# Mutating a minibinder against ribosomal protein L5

Target, 50S ribosomal protein L5 from Candidatus Liptonbacteria (possibly one domain): MSGYYLNMITKEQKNQIEKVVVNIGTGRMSQAGNFDKQILPELIKELKVITGQAPQVIKSKQAISGFKLKINQIIGLKITLRQKRAVDFLNRLINIVLPRIKDFRGLKPSVIDKNGILNIGIKDKVIFPEIAPEDSKVSFGLEVSVIPKFRNKEKAVALFKEMKVPVKHG

Starting 79-residue minibinder: QKTLEELRKEALEKLLQGLSPNERRFFYDFFGPPPGFPKPPDDDDDDEVYSVPPDLFPRLLDELMKLEKKVIKEYKKNQ

Here is the predicted structure of the unmutated complex.
């Protein structure tokens, strides 16, 4: 009963969304000695809770010796959400997560690029309601991209406005 | 008569200085602090949600690869 929340995203709006991509950088954390055994499992666990889906591990395909980046080093985690999972994540993002931000004044119009893709960074996952900050053992930010089935900025602005994405006017 | 490491440090410093604070945070999250560039001090004024350019990760990775090639070429040329 208490786990229910309103889904404000219509079927017609859902049909216009191709996917939601969530990226997490692990390069800073992967330099810690306990990354593989302690940090990474906790990251995966929390991302599954936030998105409803297990992440894909992104490894470097090349070494860059001057930067001490090793081949097969884990540099990120990626989740691609489609259909119901994308809608569920967007509904939480728009209607729960963003309104919880202290002193939130809206997203800049530049978050919607010339191809109609919404791109935002989230500094810390603690703004997600599924996370209990006292119980969390890791800290990470998220990059979220909302990709419509079309590549038209004007259509995307209209779609995201209909979905109540809080983009500043201007 | 700069060493290879000195050339790398100069080139990385220039790259990082050209990034916005949000892009720099993204860089450190995905690639970790480069050698000789410790994590910046905590910033209490950063927005919880911010705009990022599209395709930032592949763009930055490509720039790092190009930067490394350029530095090695410059070093060999000056030997």

The site had two main parts. The binder's three helices gathered around target Ile64 to Phe67, while its short strand paired with the target strand carrying Gly121. All structures and binding effects here came from computation, and none was measured. Each variant was compared with its parent, the best design up to that point. Residues belong to the binder unless marked as the target's.

## F26W, F30H, E48Q

This combination was predicted to be very harmful, yielding no reliable bound structure. In the parent, Phe26 touched target Glu143, Phe30 covered target Asn23 to Gly25, and Glu48 made a backbone hydrogen bond with target Lys123. The failure could not be traced to one mutation.

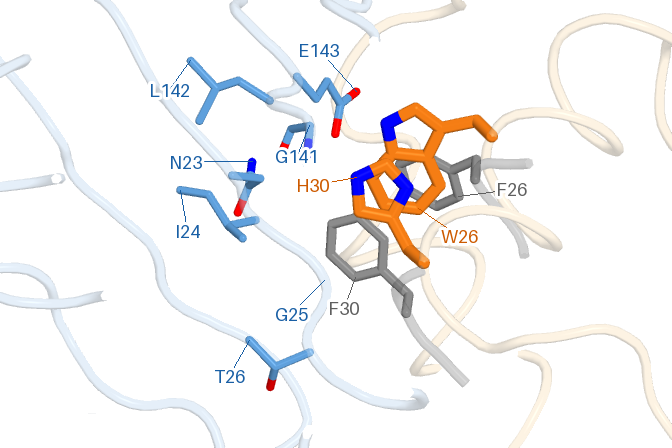
F30H and F26W near target Asn23, Gly25 and Glu143, with old side chains gray, new ones orange and target residues blue. Dashes in these pictures mark polar contacts in a single prediction; some don't hold up in repeat predictions, and the text doesn't count them.

## F26M, D29I, D55G

Together these were predicted to be very helpful, and the variant became the parent. In helix 2, Met26 lay against target Gly121 instead of Glu143. Asp29 had only grazed target Arg28, whereas Ile29 packed against target Lys123 and Gly141. In the loop, Gly55 gained a backbone hydrogen bond to target Glu143. Nonpolar side chains plausibly suited the exposed, glycine-rich surface, though no mutation was tested alone.

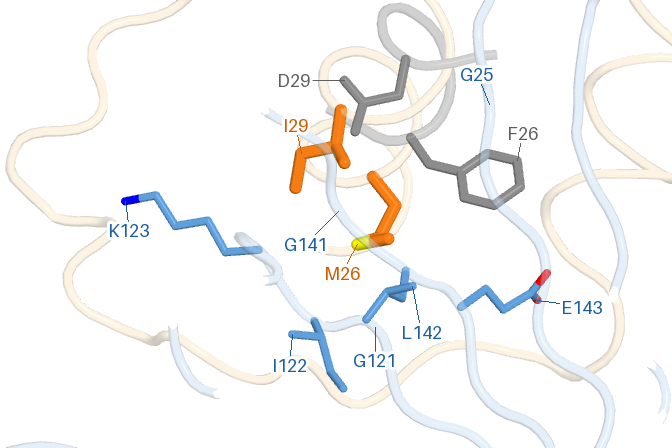
D29I and F26M beside target Gly121, Lys123 and Gly141.

## R8F, E48D, P54Y

The set was predicted to be helpful, and all three mutations were carried forward. Arg8 in helix 1 had hardly reached the target, but Phe8 nestled against target Ile64, Gly66 and Phe67. In the loop, Tyr54 extended proline's contact with target Asn119 to Ile117, Ser145 and Ile147. Asp48 kept its backbone bond but lost target Ile127. The new rings probably helped by covering hydrophobic surface.

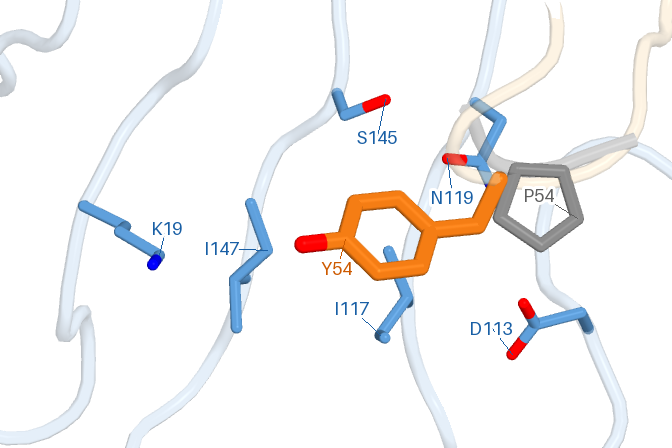
P54Y with target Ile117, Asn119, Ser145 and Ile147.

## V49I, L56F, M65E

These mutations were predicted to be strongly harmful. On the strand, Ile49 added contacts with target Ile101 and Ile122. In helix 3, however, Phe56 lost leucine's backbone bond to target Glu143, and Glu65 gave up methionine's packing on target Gln62 and Ile64. Those losses seemed the likelier cause.

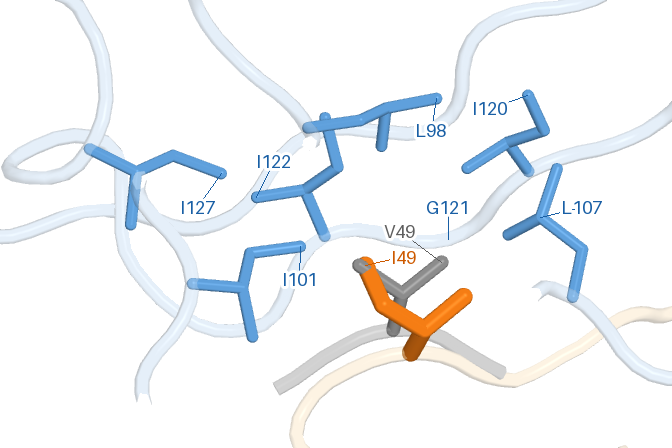
V49I among target Ile101, Leu107, Ile120 and Ile122.

## P21K, V49I, Y54H

This variant was predicted to be harmless but no better, so the parent stayed. Position 21 made no lasting contact either way. Ile49 again reached further into the target's hydrophobic patch, which suggested it had not caused the previous drop. His54 kept much of tyrosine's packing and hydrogen-bonded to target Asn119 and Ser145.

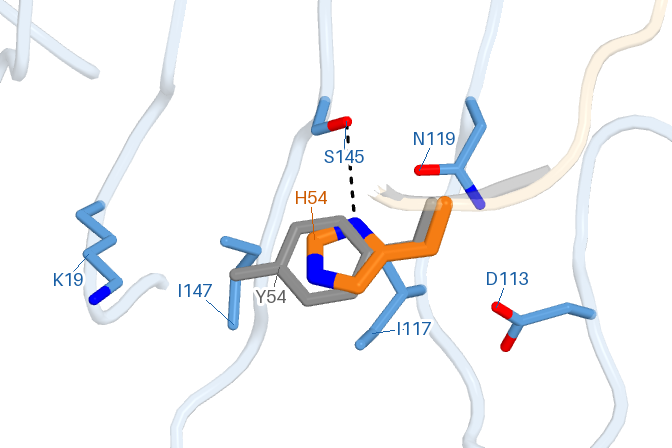
Y54H near target Ile117, Asn119 and Ser145.

## F30R, D47G, M65D

Changing these three was predicted to be severely harmful, and no dependable pose emerged. Asp47 had only brushed target Lys123, but Phe30 and Met65 had both packed against the target. An acid at 65 had now accompanied two large drops, perhaps because it suited target Ile64 poorly.

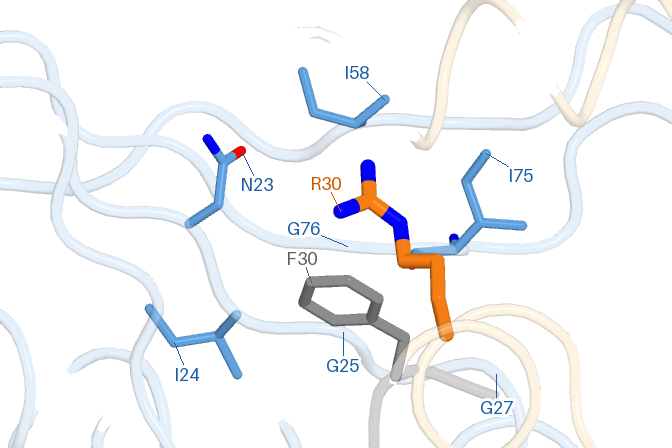
F30R near target Asn23, Gly25 and Gly27.

## P34L, P53T, K69W

The prediction here was very harmful. Leu34 still touched target Phe67, and Thr53 remained peripheral. Trp69 largely lost lysine's contact with target Gln62, while Leu12 and Pro35 slipped off target Phe67. These shifts hardly explained so large a drop, though removing prolines may have loosened the loops.

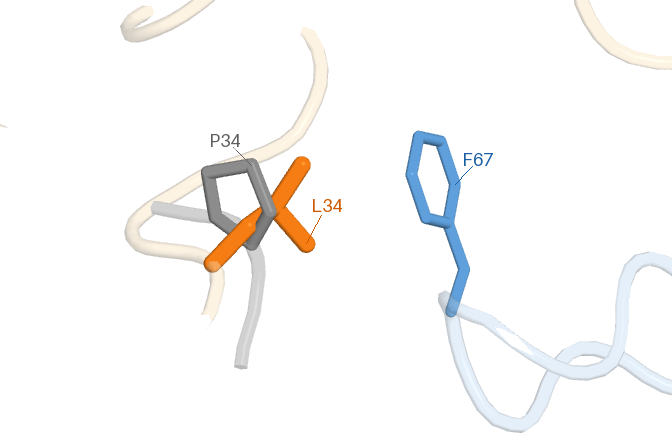
P34L beside target Phe67.

## F8I, L56M, K69P

This trio was predicted to be harmful. Ile8 only skimmed target Ser65, abandoning the patch that phenylalanine had covered. Met56 kept the backbone bond to target Glu143 and added packing there. Pro69 drew away from target Gln62 and, lacking a backbone NH, may also have disturbed helix 3.

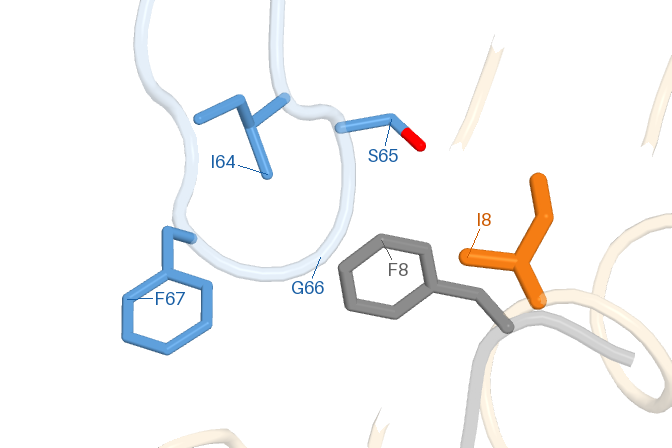
F8I next to target Ile64 through Phe67.

## Y54L, L56I, E68H

Jointly, these were predicted to be highly harmful. Leu54 held target Ile117 and Asn119 but no longer reached Ser145 or Ile147. Ile56 preserved its backbone bond. In helix 3, His68 traded glutamate's hydrogen bonds with target Ser65 for a bond to the backbone of target Ala63. The changes at 54 and 68 were both plausible causes.

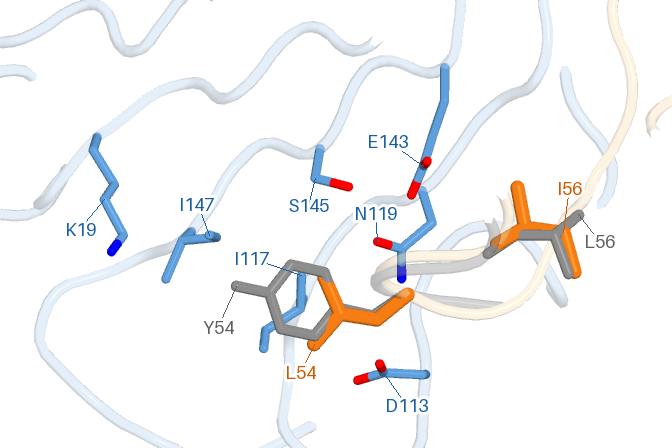
Y54L and L56I with target Ile117, Asn119, Glu143, Ser145 and Ile147.

## M26Q, F27H, K69G

These substitutions were predicted to be harmful. Gln26 exchanged packing on target Gly121 for a hydrogen bond to the backbone of target Leu142. His27 mostly lost phenylalanine's contact with target Phe67, and Gly69 left target Gln62. The new bond apparently did not make up for the lost packing.

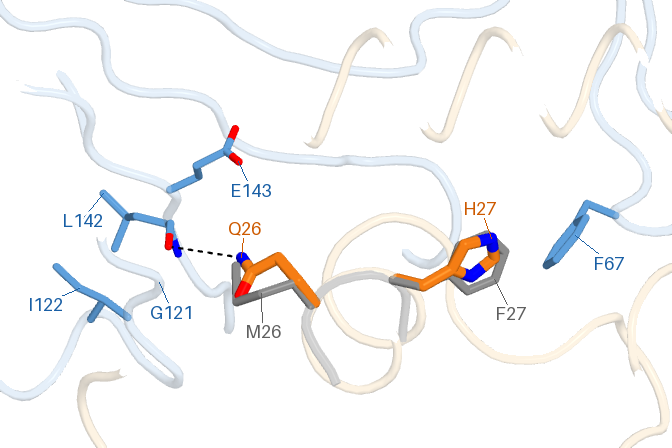
M26Q and F27H near target Phe67, Gly121 and Leu142.

## F27M, P35E, L61K

Modelling found this combination harmful. Met27 stayed on target Phe67. In the loop, Glu35 lost proline's contact with that ring but gained a backbone bond with target Gly66 and a salt bridge to target Lys68. Lys61 lay against target Ile75, as leucine had, and reached Ile58. The contacts gave no clear explanation, although a charge beside isoleucines may have been costly.

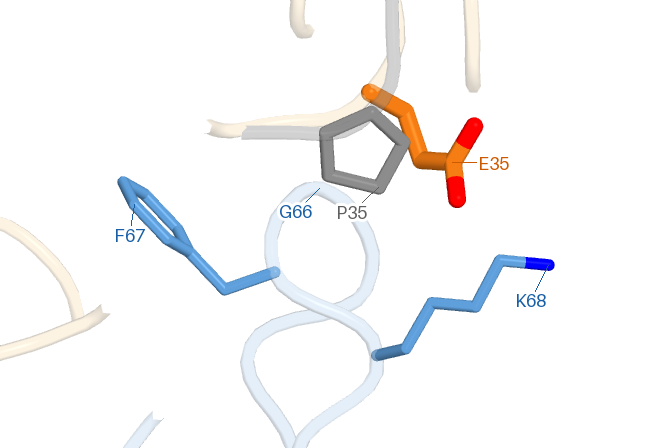
P35E with target Gly66, Phe67 and Lys68.

## F8W, P58Q, L61W

The predicted effect was harmless, with no clear gain, and the parent was kept. Trp8 covered the same residues as phenylalanine. Gln58 lost only glancing contacts, while Trp61 spread from target Ile75 to Ser60, Ile64 and Leu69. There seemed to be room for larger rings at 8 and 61.

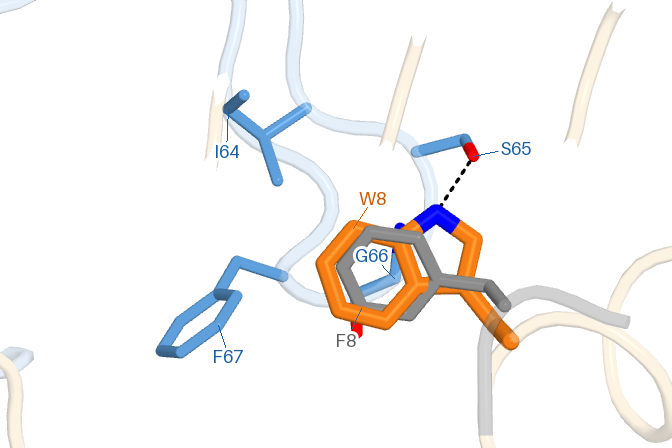
F8W against target Ile64, Gly66 and Phe67.

## F31Y, L64I, E68M

This set was predicted to be very harmful. Tyr31 and Ile64 both lost the contact their predecessors had made with target Phe67. Met68 still packed on target Ile64, but its side chain could not replace glutamate's hydrogen bonding to target Ser65. Even conservative swaps appeared able to upset the fit around this loop.

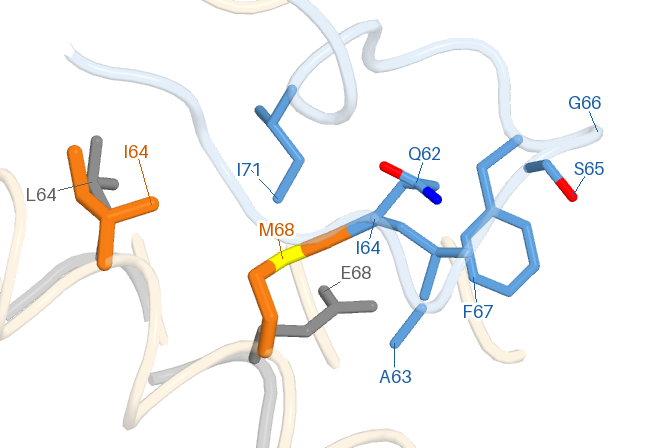
E68M and L64I near target Ile64, Ser65 and Phe67.

## P33L, Y50S, F57L

These were predicted to be severely harmful, leaving no trustworthy complex. In the parent, Pro33 touched target Arg28, Tyr50 paired with target Gly121 and leaned on Lys123, and Phe57 covered target Asn23, Gly25 and Gly76. Losing flat rings over glycine-rich surface may have mattered, but the individual effects were unresolved.

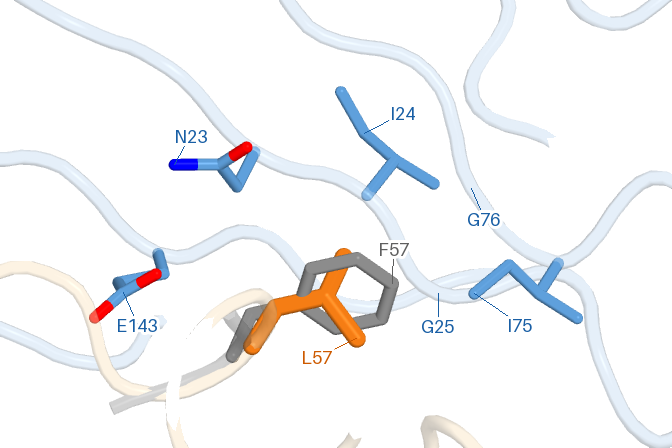
F57L by target Asn23, Gly25 and Gly76.

## F8W, L12V, F30D

The variant was predicted to be harmless overall and did not displace the parent. Trp8 held target Gly66 and Phe67, while the shorter Val12 lost Phe67. Asp30, despite sitting near the like-charged target Glu143, kept the backbone bond with target Gly27 and added hydrogen bonds to the backbone of target Gly25 and Arg28. Position 30 therefore did not seem to require a ring.

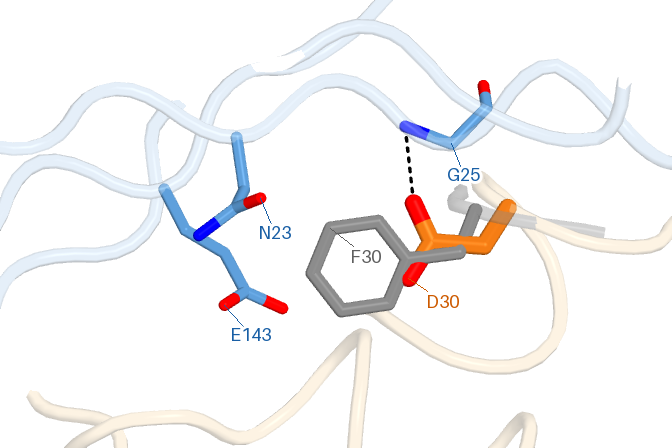
F30D near target Asn23, Gly25 and Glu143.

## What this target wants from a binder

The best design carried R8F, F26M, D29I, E48D, P54Y and D55G. It was predicted to be much better than the start, with a confidently modelled interface.

Final sequence: QKTLEELFKEALEKLLQGLSPNERRMFYIFFGPPPGFPKPPDDDDDDDVYSVPYGLFPRLLDELMKLEKKVIKEYKKNQ

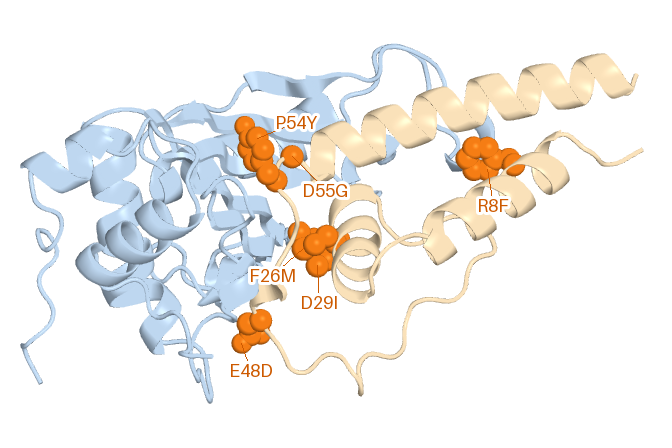
The final complex, with the target pale blue, the binder pale orange and side chains differing from the start as orange spheres.

Because mutations came in groups, each positional preference is an inference. Around target Ile64 to Phe67, the predictions favored an aromatic at 8, supported by Phe27, Phe31, Leu64 and the prolines at 34 and 35. They also favored Met65 for packing, Glu68 for hydrogen bonds to target Ser65, and a nonpolar residue at 61.

On the target's sheet, they favored nonpolar Met26 and Ile29, Phe57 over the glycines, and backbone pairing through Asp48 and Tyr50. Valine or isoleucine suited 49, tyrosine or histidine suited 54, and phenylalanine or aspartate suited 30.

The changes to avoid, judging by the variants predicted to be harmful, were acids at 65, histidine or arginine at 30, aliphatic replacements at 8 or 54, and the loss of Glu68, Lys69 or the loop prolines. Added contacts alone did not guarantee a better prediction.